# Nanobody substitutions against a clostridial nucleotidyltransferase domain

A phenylalanine on a helix, with a leucine one turn before it and a glutamate one turn after, marks this site on a nucleotidyltransferase domain-containing protein from Clostridia. All structures and effects on binding here were computed, not measured.

Target: MALPYTLDQLQARLIPVFSRNRVRRATLFGSYSQGKATAQSDVDLLVDSGLHGLQFFGLLEDVCSSLECKVDLTDVKDVIPNSKIDQEIQRTGVLIYEQ

Starting nanobody: EVQLVESGGGLVQPGGSLRLSCAASGFTFSRGITAWFRQAPGKEREGVSGISSARGRTYYADSVKGRFTISSDNAKNTVYLQMNSLRPEDTAVYYCARAEPGSGRGASLEDFDYWGKGTLVTVSS

Co-folded model of the target and the binder:
């Protein structure tokens, strides 16, 4: 599979994972959402998963298994309001999955 | 038949160390997650640590970070939990568990597919 992924390729790989794990929403942000990704870019994802501890670790493993690049996965519960990551999500975020 | 067998539990003084082993049979640790859970008397079972078979990625509960180390030896089909600086609150039955990737159950939930019978760890003077 050639990197970087297109948005359609990301969704095709990730939607089954999010569905199986009952993720509520997933938002792509950063370079991929801006069309600026390279072959070395991380896939930056925000999820509203309802998972914690080992359950969230399992979701991360499933996401990483479905993609052939680095993934940064953050849950909405871990985003500090007005932090740099919150501002980046607000500025660049694109909803890619909602149950 | 898939089996997970824990060993290495016992009685140890506070500050001591133990190494738990989880030997698998009926499959190889090539994909999926192997995890350690523990259950103290009167408490709910809690996740302690986990390891990704394919990626070597690890997880630790905050209560054990810096004291416990999970590792795997795929040639021996075994996962280890090195427990250092043990405290009385670490006293519990420790269970090895495995979740298969793509199980269709929302994999990564605390309801892992396979469980061992557990090994008792007692930390007491």
């Amino acid at each position: 599979m050639a990197l970087p992924y297109t948005l359609d390729q990301l969704q095709a790989r990730l939607i089954p994972v999010f569905s199986r794990n009952r993720v509520r929403r997933a938002t792509l942000f950063g370079s991929y959402s801006q069309g600026k990704a390279t072959a070395q870019s991380d896939v930056d994802l925000l999820v509203d998963s309802g998972l914690h501890g080992l359950q969230f670790f399992g979701l991360l493993e499933d996401v990483c298994s479905s993609l052939e690049c680095k993934v940064d996965l953050t849950d909405v519960k871990d985003v500090i309001p007005n932090s740099k990551i919150d501002q980046e999500i607000q500025r660049t975020g694109v909803l890619i999955y909602e149950q | 038949e898939v089996q997970l067998v824990e060993s290495g539990g016992g009685l140890v003084q506070p500050g001591g160390s133990l190494r738990l082993s989880c030997a698998a049979s009926g499959f190889t640790f090539s994909r999926g997650i192997t995890a350690w859970f523990r259950q103290a008397p009167g408490k709910e079972r809690e996740g302690v640590s986990g390891i990704s078979s394919a990626r070597g990625r690890t997880y630790y509960a905050d209560s054990v970070k810096g004291r416990f180390t999970i590792s795997s030896d795929n040639a021996k089909n075994t996962v280890y939990l090195q427990m250092n600086s043990l405290r009385p609150e670490d006293t519990a039955v420790y269970y090895c568990a495995r979740a298969e990737p793509g199980s269709g159950r929302g994999a990564s939930l605390e309801d892992f597919d396979y469980w061992g019978k557990g090994t008792l760890v007692t930390v007491s003077s």

Numbering is sequential along each chain, not an antibody scheme. Substitutions are always in the nanobody, and each mutant was built on and compared with the reference, the best design so far.

## CDR2 and the helix around target Phe57

The first mutant changed Arg57 to Tyr, replacing a residue that lay against target Phe57 and formed a salt bridge with Glu61. It was a poorer predicted binder. The ring reached target Phe57, Leu60 and Cys64, but the bridge went, as did the one from nanobody Arg55 to Glu61. The added packing apparently could not repay both.

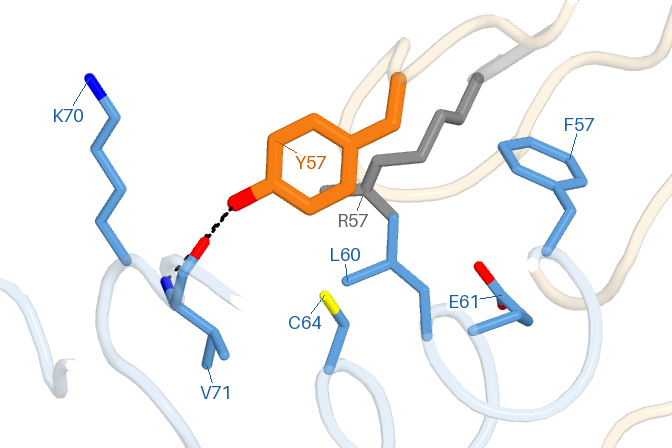
Arg57 to Tyr near target Phe57, Leu60, Glu61 and Cys64, with the old side chain gray, the new one orange and target residues blue. Each close-up shows one of several predicted models, with close polar atoms joined by dashes; the description keeps to bonds found in a majority of the models.

Next came Arg57 to Val, Thr58 to Gln and Ser108 to Asp. Thr58 had grazed target Phe57, and Ser108 rested on target Gln55. The set was predicted to be very damaging. No reliable bound structure emerged, though valine could not have kept the arginine's salt bridge.

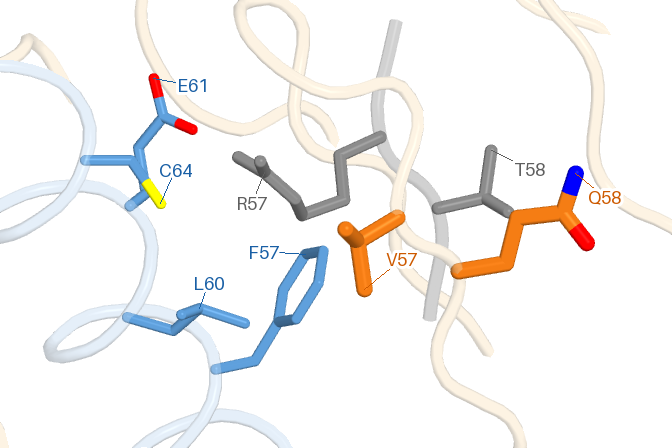
Arg57 to Val and Thr58 to Gln near target Phe57 and Glu61.

Arg57 to Ile was combined with Tyr59 to Trp and Gly106 to Thr. Tyr59 had covered target Gly53, Leu54 and Phe57, while Gly106 skimmed target Asn21. This was predicted to diminish binding. Its placement was uncertain, leaving the cause open.

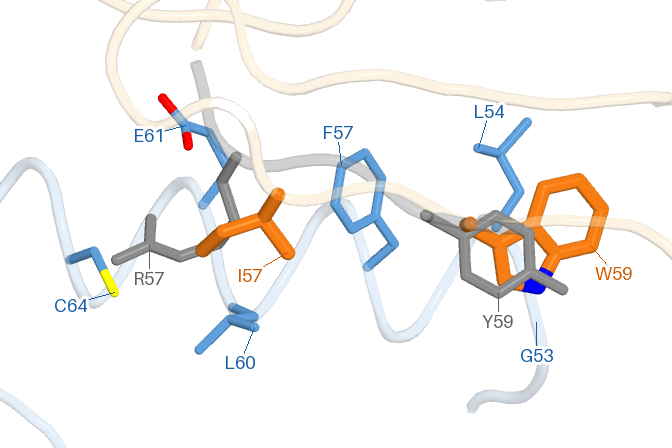
Tyr59 to Trp and Arg57 to Ile near target Leu54, Phe57 and Glu61.

Another mutant carried Gly50 to Lys, Tyr59 to Arg and Arg105 to Pro. Gly50 had lightly touched target Leu54 and Phe57, and Arg105 brushed target Arg20. It was a much poorer predicted binder, with no dependable pose. Bringing charges to a nonpolar patch may have been costly.

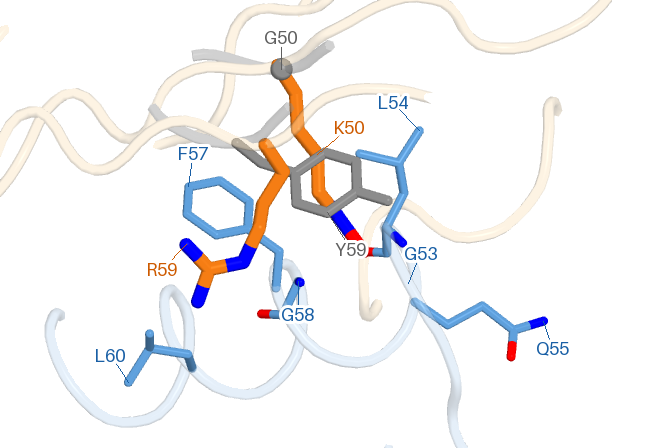
Tyr59 to Arg and Gly50 to Lys near target Leu54 and Phe57.

Gly50 to Ala and Tyr59 to Ile altered the same patch, alongside Leu109 to Tyr at the edge of target Gln55. Predicted binding diminished sharply. The complex could not be modelled with confidence, so nonpolar character alone seemed insufficient here.

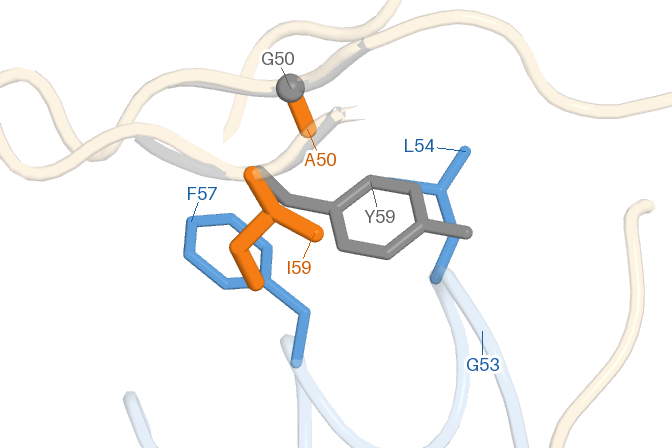
Tyr59 to Ile and Gly50 to Ala, laid onto the earlier design's pose, near target Gly53, Leu54 and Phe57.

Gly50 to Val came with Arg55 to Leu and Ala107 to Val. Arg55 had bridged to target Glu61 and hydrogen-bonded to Ser65 and the Cys64 backbone, while Ala107 grazed target Asn21. The prediction was severely damaging, again without a trustworthy structure. Leucine could make none of those polar bonds, but its share of the blame was unclear.

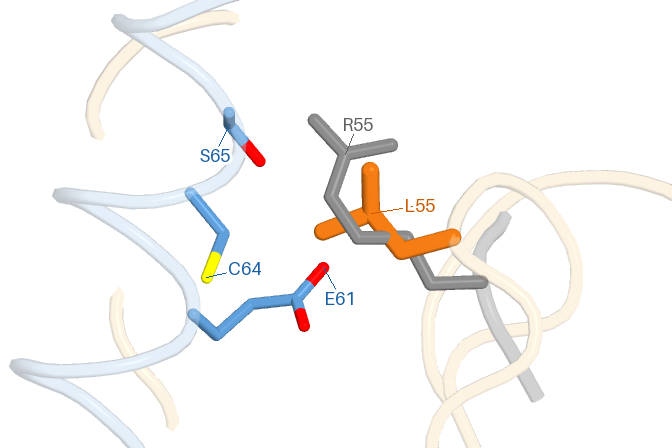
Arg55 to Leu near target Glu61, Cys64 and Ser65.

## The loops around target Glu61

Ile33 to Tyr enlarged a CDR1 residue nestled against target Phe57 and Glu61. This single substitution was predicted to be damaging. The binding mode became uncertain, perhaps because the ring needed more room.

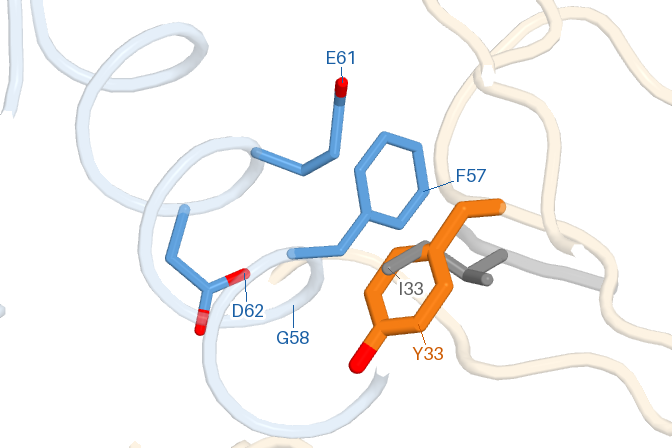
Ile33 to Tyr near target Phe57 and Glu61.

Arg55 to Phe and Arg57 to Tyr replaced both arginines paired with target Glu61, while Ala99 to Arg changed a position with no lasting contact. The combination was predicted to boost binding and became the reference. Phe55 lay across target Glu61, Cys64, Ser65 and Cys69. Tyr57 met target Phe57, Leu60 and Cys64 and hydrogen-bonded to the Val71 backbone. In CDR3, Arg99 formed a salt bridge with target Asp62, and Gly106 gained a backbone hydrogen bond to target Asn21.

Tyr57 alone had been unfavorable, so context mattered. Plausibly, the rings covered the nonpolar surface together while Arg99 restored a charge pair elsewhere.

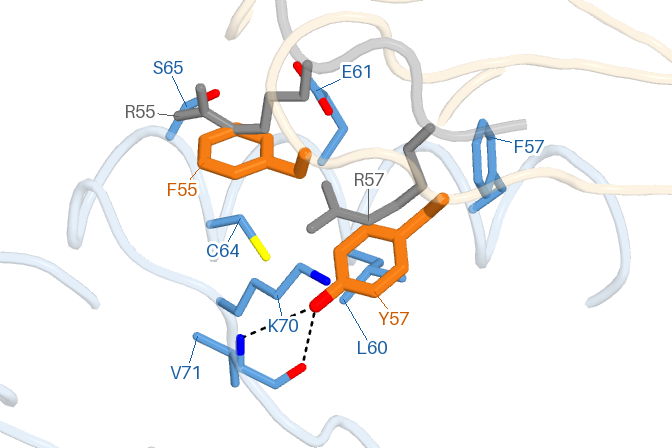
Arg55 to Phe and Arg57 to Tyr near target Phe57, Glu61, Cys64 and Val71.

## CDR3 and the Tyr59 patch of the nanobody

Gly50 to Ser, Gly102 to Asn and Gly106 to Ser followed. The last two glycines had made backbone hydrogen bonds to target Asp62 and Asn21, respectively. The mutant was a poorer predicted binder. Ser50 reached target Phe57, and Ser106 kept its bond while adding one to the target Gln55 backbone. Asn102, however, lost the Asp62 bond, which may have outweighed those gains.

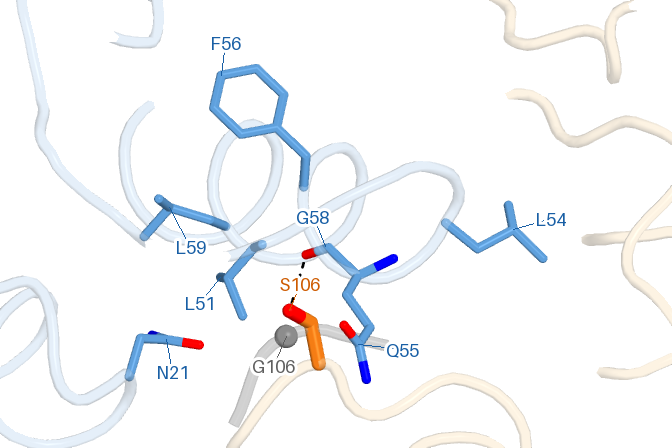
Gly106 to Ser near target Asn21, Gln55 and Gly58.

Tyr59 to Phe, Arg99 to Leu and Gly106 to Ser changed the residues facing target Leu54, Asp62 and Asn21, respectively. Together they were predicted to diminish binding. Phe59 kept the tyrosine's contacts, but Leu99 found no steady partner and Ser106 only brushed Asn21. The missing polar bonds were the likelier cause.

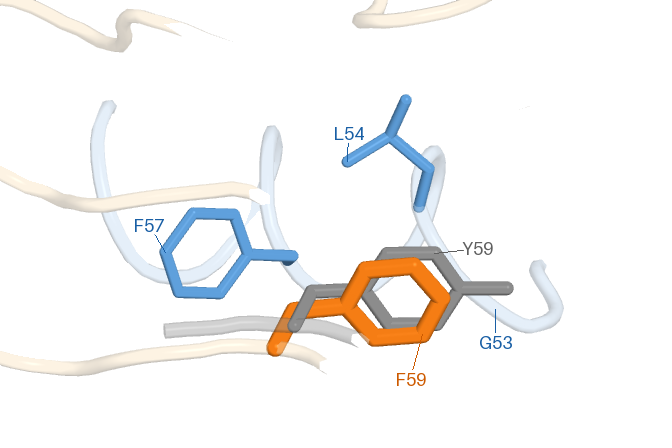
Tyr59 to Phe near target Gly53, Leu54 and Phe57.

Tyr59 to Leu was joined by Gly102 to Trp and Arg105 to Tyr. In this reference, Arg105 lay along target Asn21 and Arg22, bonding to the Asn21 backbone. The mutant was predicted to be highly damaging. With no convincing pose, crowding by tryptophan at a close backbone contact remained only a guess.

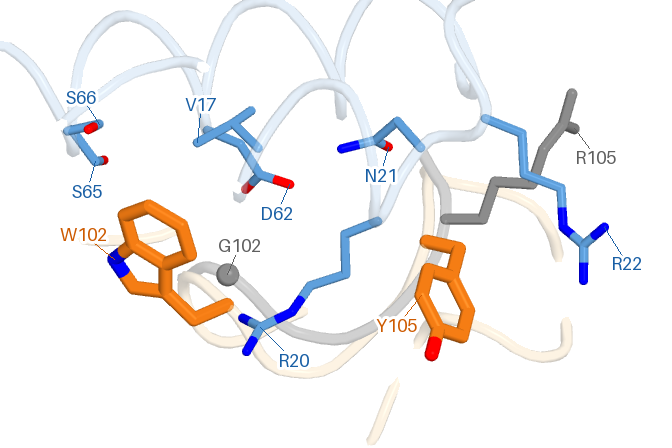
Arg105 to Tyr and Gly102 to Trp near target Asn21, Arg22 and Asp62.

## CDR2 and its neighbors

Gly56 to Asp altered a position with no stable target contact. It was predicted to be tolerated, with essentially no change, and the reference stayed. The aspartate found no partner either, which probably explains the indifference.

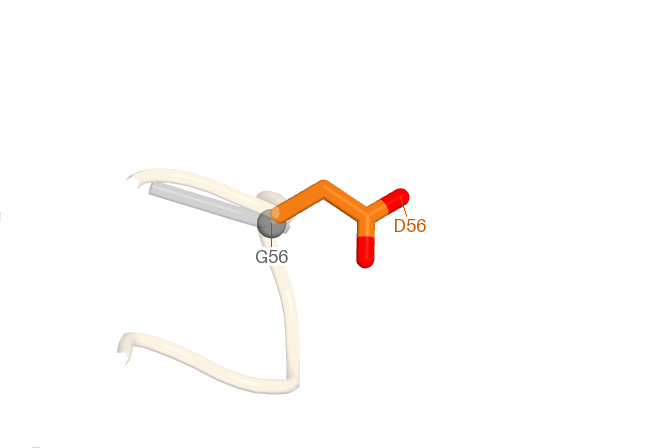
Gly56 to Asp, with no target residue close enough to draw.

Ser52 to Lys, Gly106 to Asn and Phe112 to Met replaced residues that had hydrogen-bonded to target Glu61, hydrogen-bonded to Asn21 and leaned on Leu54, respectively. The result was a far poorer predicted binder. Lys52 made a salt bridge with Glu61, but nanobody Phe55 lost target Glu61 and Ser65. Asn106 shifted to target Gln55, and Met112 let go of Leu54. The losses apparently outweighed the bridge.

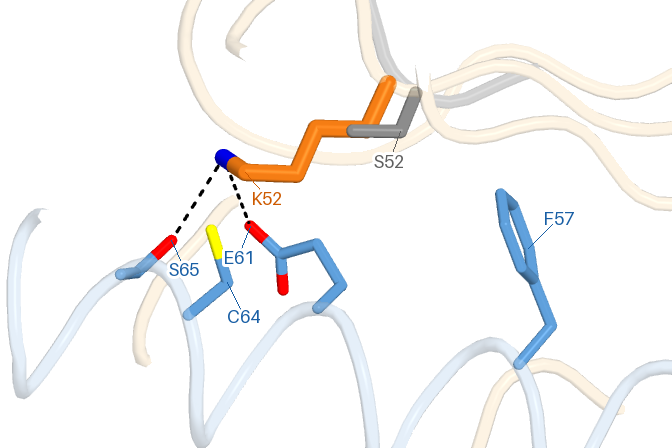
Ser52 to Lys near target Glu61, Cys64 and Ser65.

Ser52 to Lys recurred with Gly104 to Ser and Gly106 to Met. Gly104 had skimmed target Arg20, Asn21 and Asp62. This too was predicted to diminish binding greatly. Ser104 only grazed Arg20, and Met106 had no steady contact. Lys52 again bridged to target Glu61 and touched Cys64, while nanobody Phe55 lost both and Ser65, suggesting that the lysine competed with the ring.

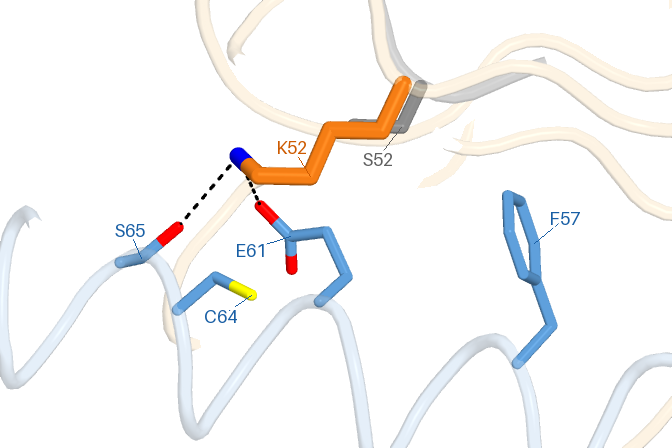
Ser52 to Lys beside target Phe57, Glu61 and Cys64.

Gly32 to Ala, at a backbone hydrogen bond to target Glu61, accompanied Tyr59 to Arg and Arg105 to Lys, which faced target Leu54 and Asn21. They were predicted to be strongly damaging. Arg59 still lay on target Leu54 and Phe57, but Ala32 disengaged, Lys105 lost its hydrogen bond, and nanobody Phe37 left Leu54. Such scattered losses suggested a generally loosened fit.

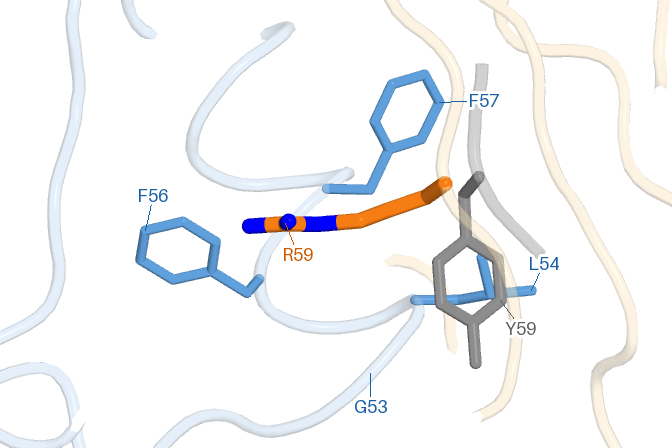
Tyr59 to Arg near target Leu54, Phe56 and Phe57.

Ser52 to Ile, Gly56 to Asp and Gly106 to Ala came next, with the serine still bonded to target Glu61 and Gly106 to target Asn21 beforehand. This set was predicted to be advantageous and became the reference. Ile52 fitted against target Phe57, Leu60 and Glu61, and Ala106 against target Gln55. Nanobody Phe55 lost Glu61 and Ser65, but Glu61 gained a salt bridge from Arg99 and a backbone bond from Gly102.

Asp56 still touched nothing and had been neutral alone. The gain probably came from Ile52, Ala106 or both, with CDR3 now supplying polar partners for the glutamate.

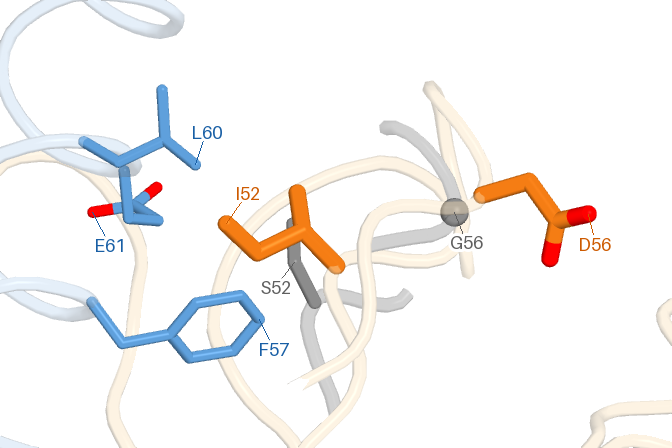
Ser52 to Ile and Gly56 to Asp, shown with target Phe57, Leu60 and Glu61.

## Around target Glu61 and Glu68

Gly32 to Leu and Gly102 to Val changed glycines whose backbones bonded to target Glu61, alongside Gly104 to Ser near target Asn21. The mutant was a much poorer predicted binder. Both bonds vanished, although Val102 touched target Asp62 and nanobody Ile33 picked up a backbone bond to Glu61. Nanobody Ala107 and Phe112 also left target Leu54. The glycines had probably allowed a close approach that side chains obstructed.

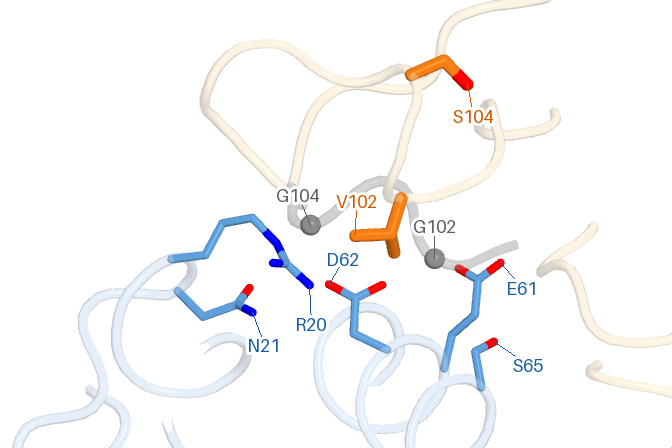
Gly102 to Val and Gly104 to Ser near target Asn21, Glu61 and Asp62.

Ala54 to Arg lengthened a CDR2 residue with no persistent contact. It was predicted to boost binding and was kept. The arginine reached target Glu68, forming a salt bridge and a hydrogen bond to its backbone. It appeared to recruit an acid at the rim without sacrificing existing contacts.

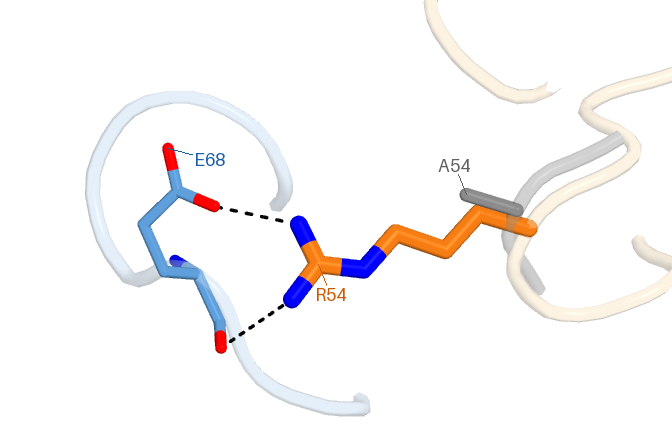
Ala54 to Arg beside target Glu68.

## What the target wants

That mutant was the best overall and a far better predicted binder than the start, with a confidently modelled interface. It carried Ile52, Arg54, Phe55, Asp56, Tyr57, Arg99 and Ala106.

Final nanobody: EVQLVESGGGLVQPGGSLRLSCAASGFTFSRGITAWFRQAPGKEREGVSGIISRFDYTYYADSVKGRFTISSDNAKNTVYLQMNSLRPEDTAVYYCARREPGSGRAASLEDFDYWGKGTLVTVSS

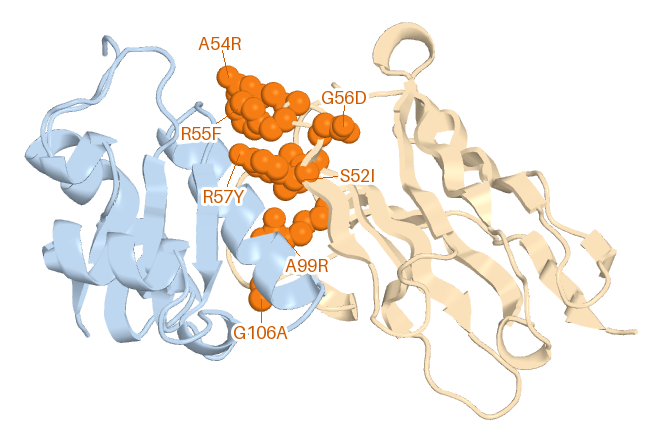
The final complex, target pale blue and nanobody pale orange, with side chains that differ from the start as orange spheres.

The predictions favor nonpolar cover for target Leu54, Phe57, Leu60 and Cys64. Nanobody Ile33 and Ile52 supplied branched side chains, and Phe37, Phe55, Tyr57, Tyr59 and Phe112 supplied rings. They also favor positive partners for the target's acids: Arg99 for Glu61 and Asp62, and Arg54, alongside Arg31, for Glu68. Of the retained substitutions, only Arg54 showed a benefit on its own.

They favor keeping glycine at nanobody positions 32 and 102, where the backbone bonds to the helix, and a small residue at 106. They disfavor tyrosine at 33, and tyrosine at 57 without supporting substitutions. Lysine at 52 and replacements of Gly50 or Tyr59 also look best avoided, though these were only tested in combinations.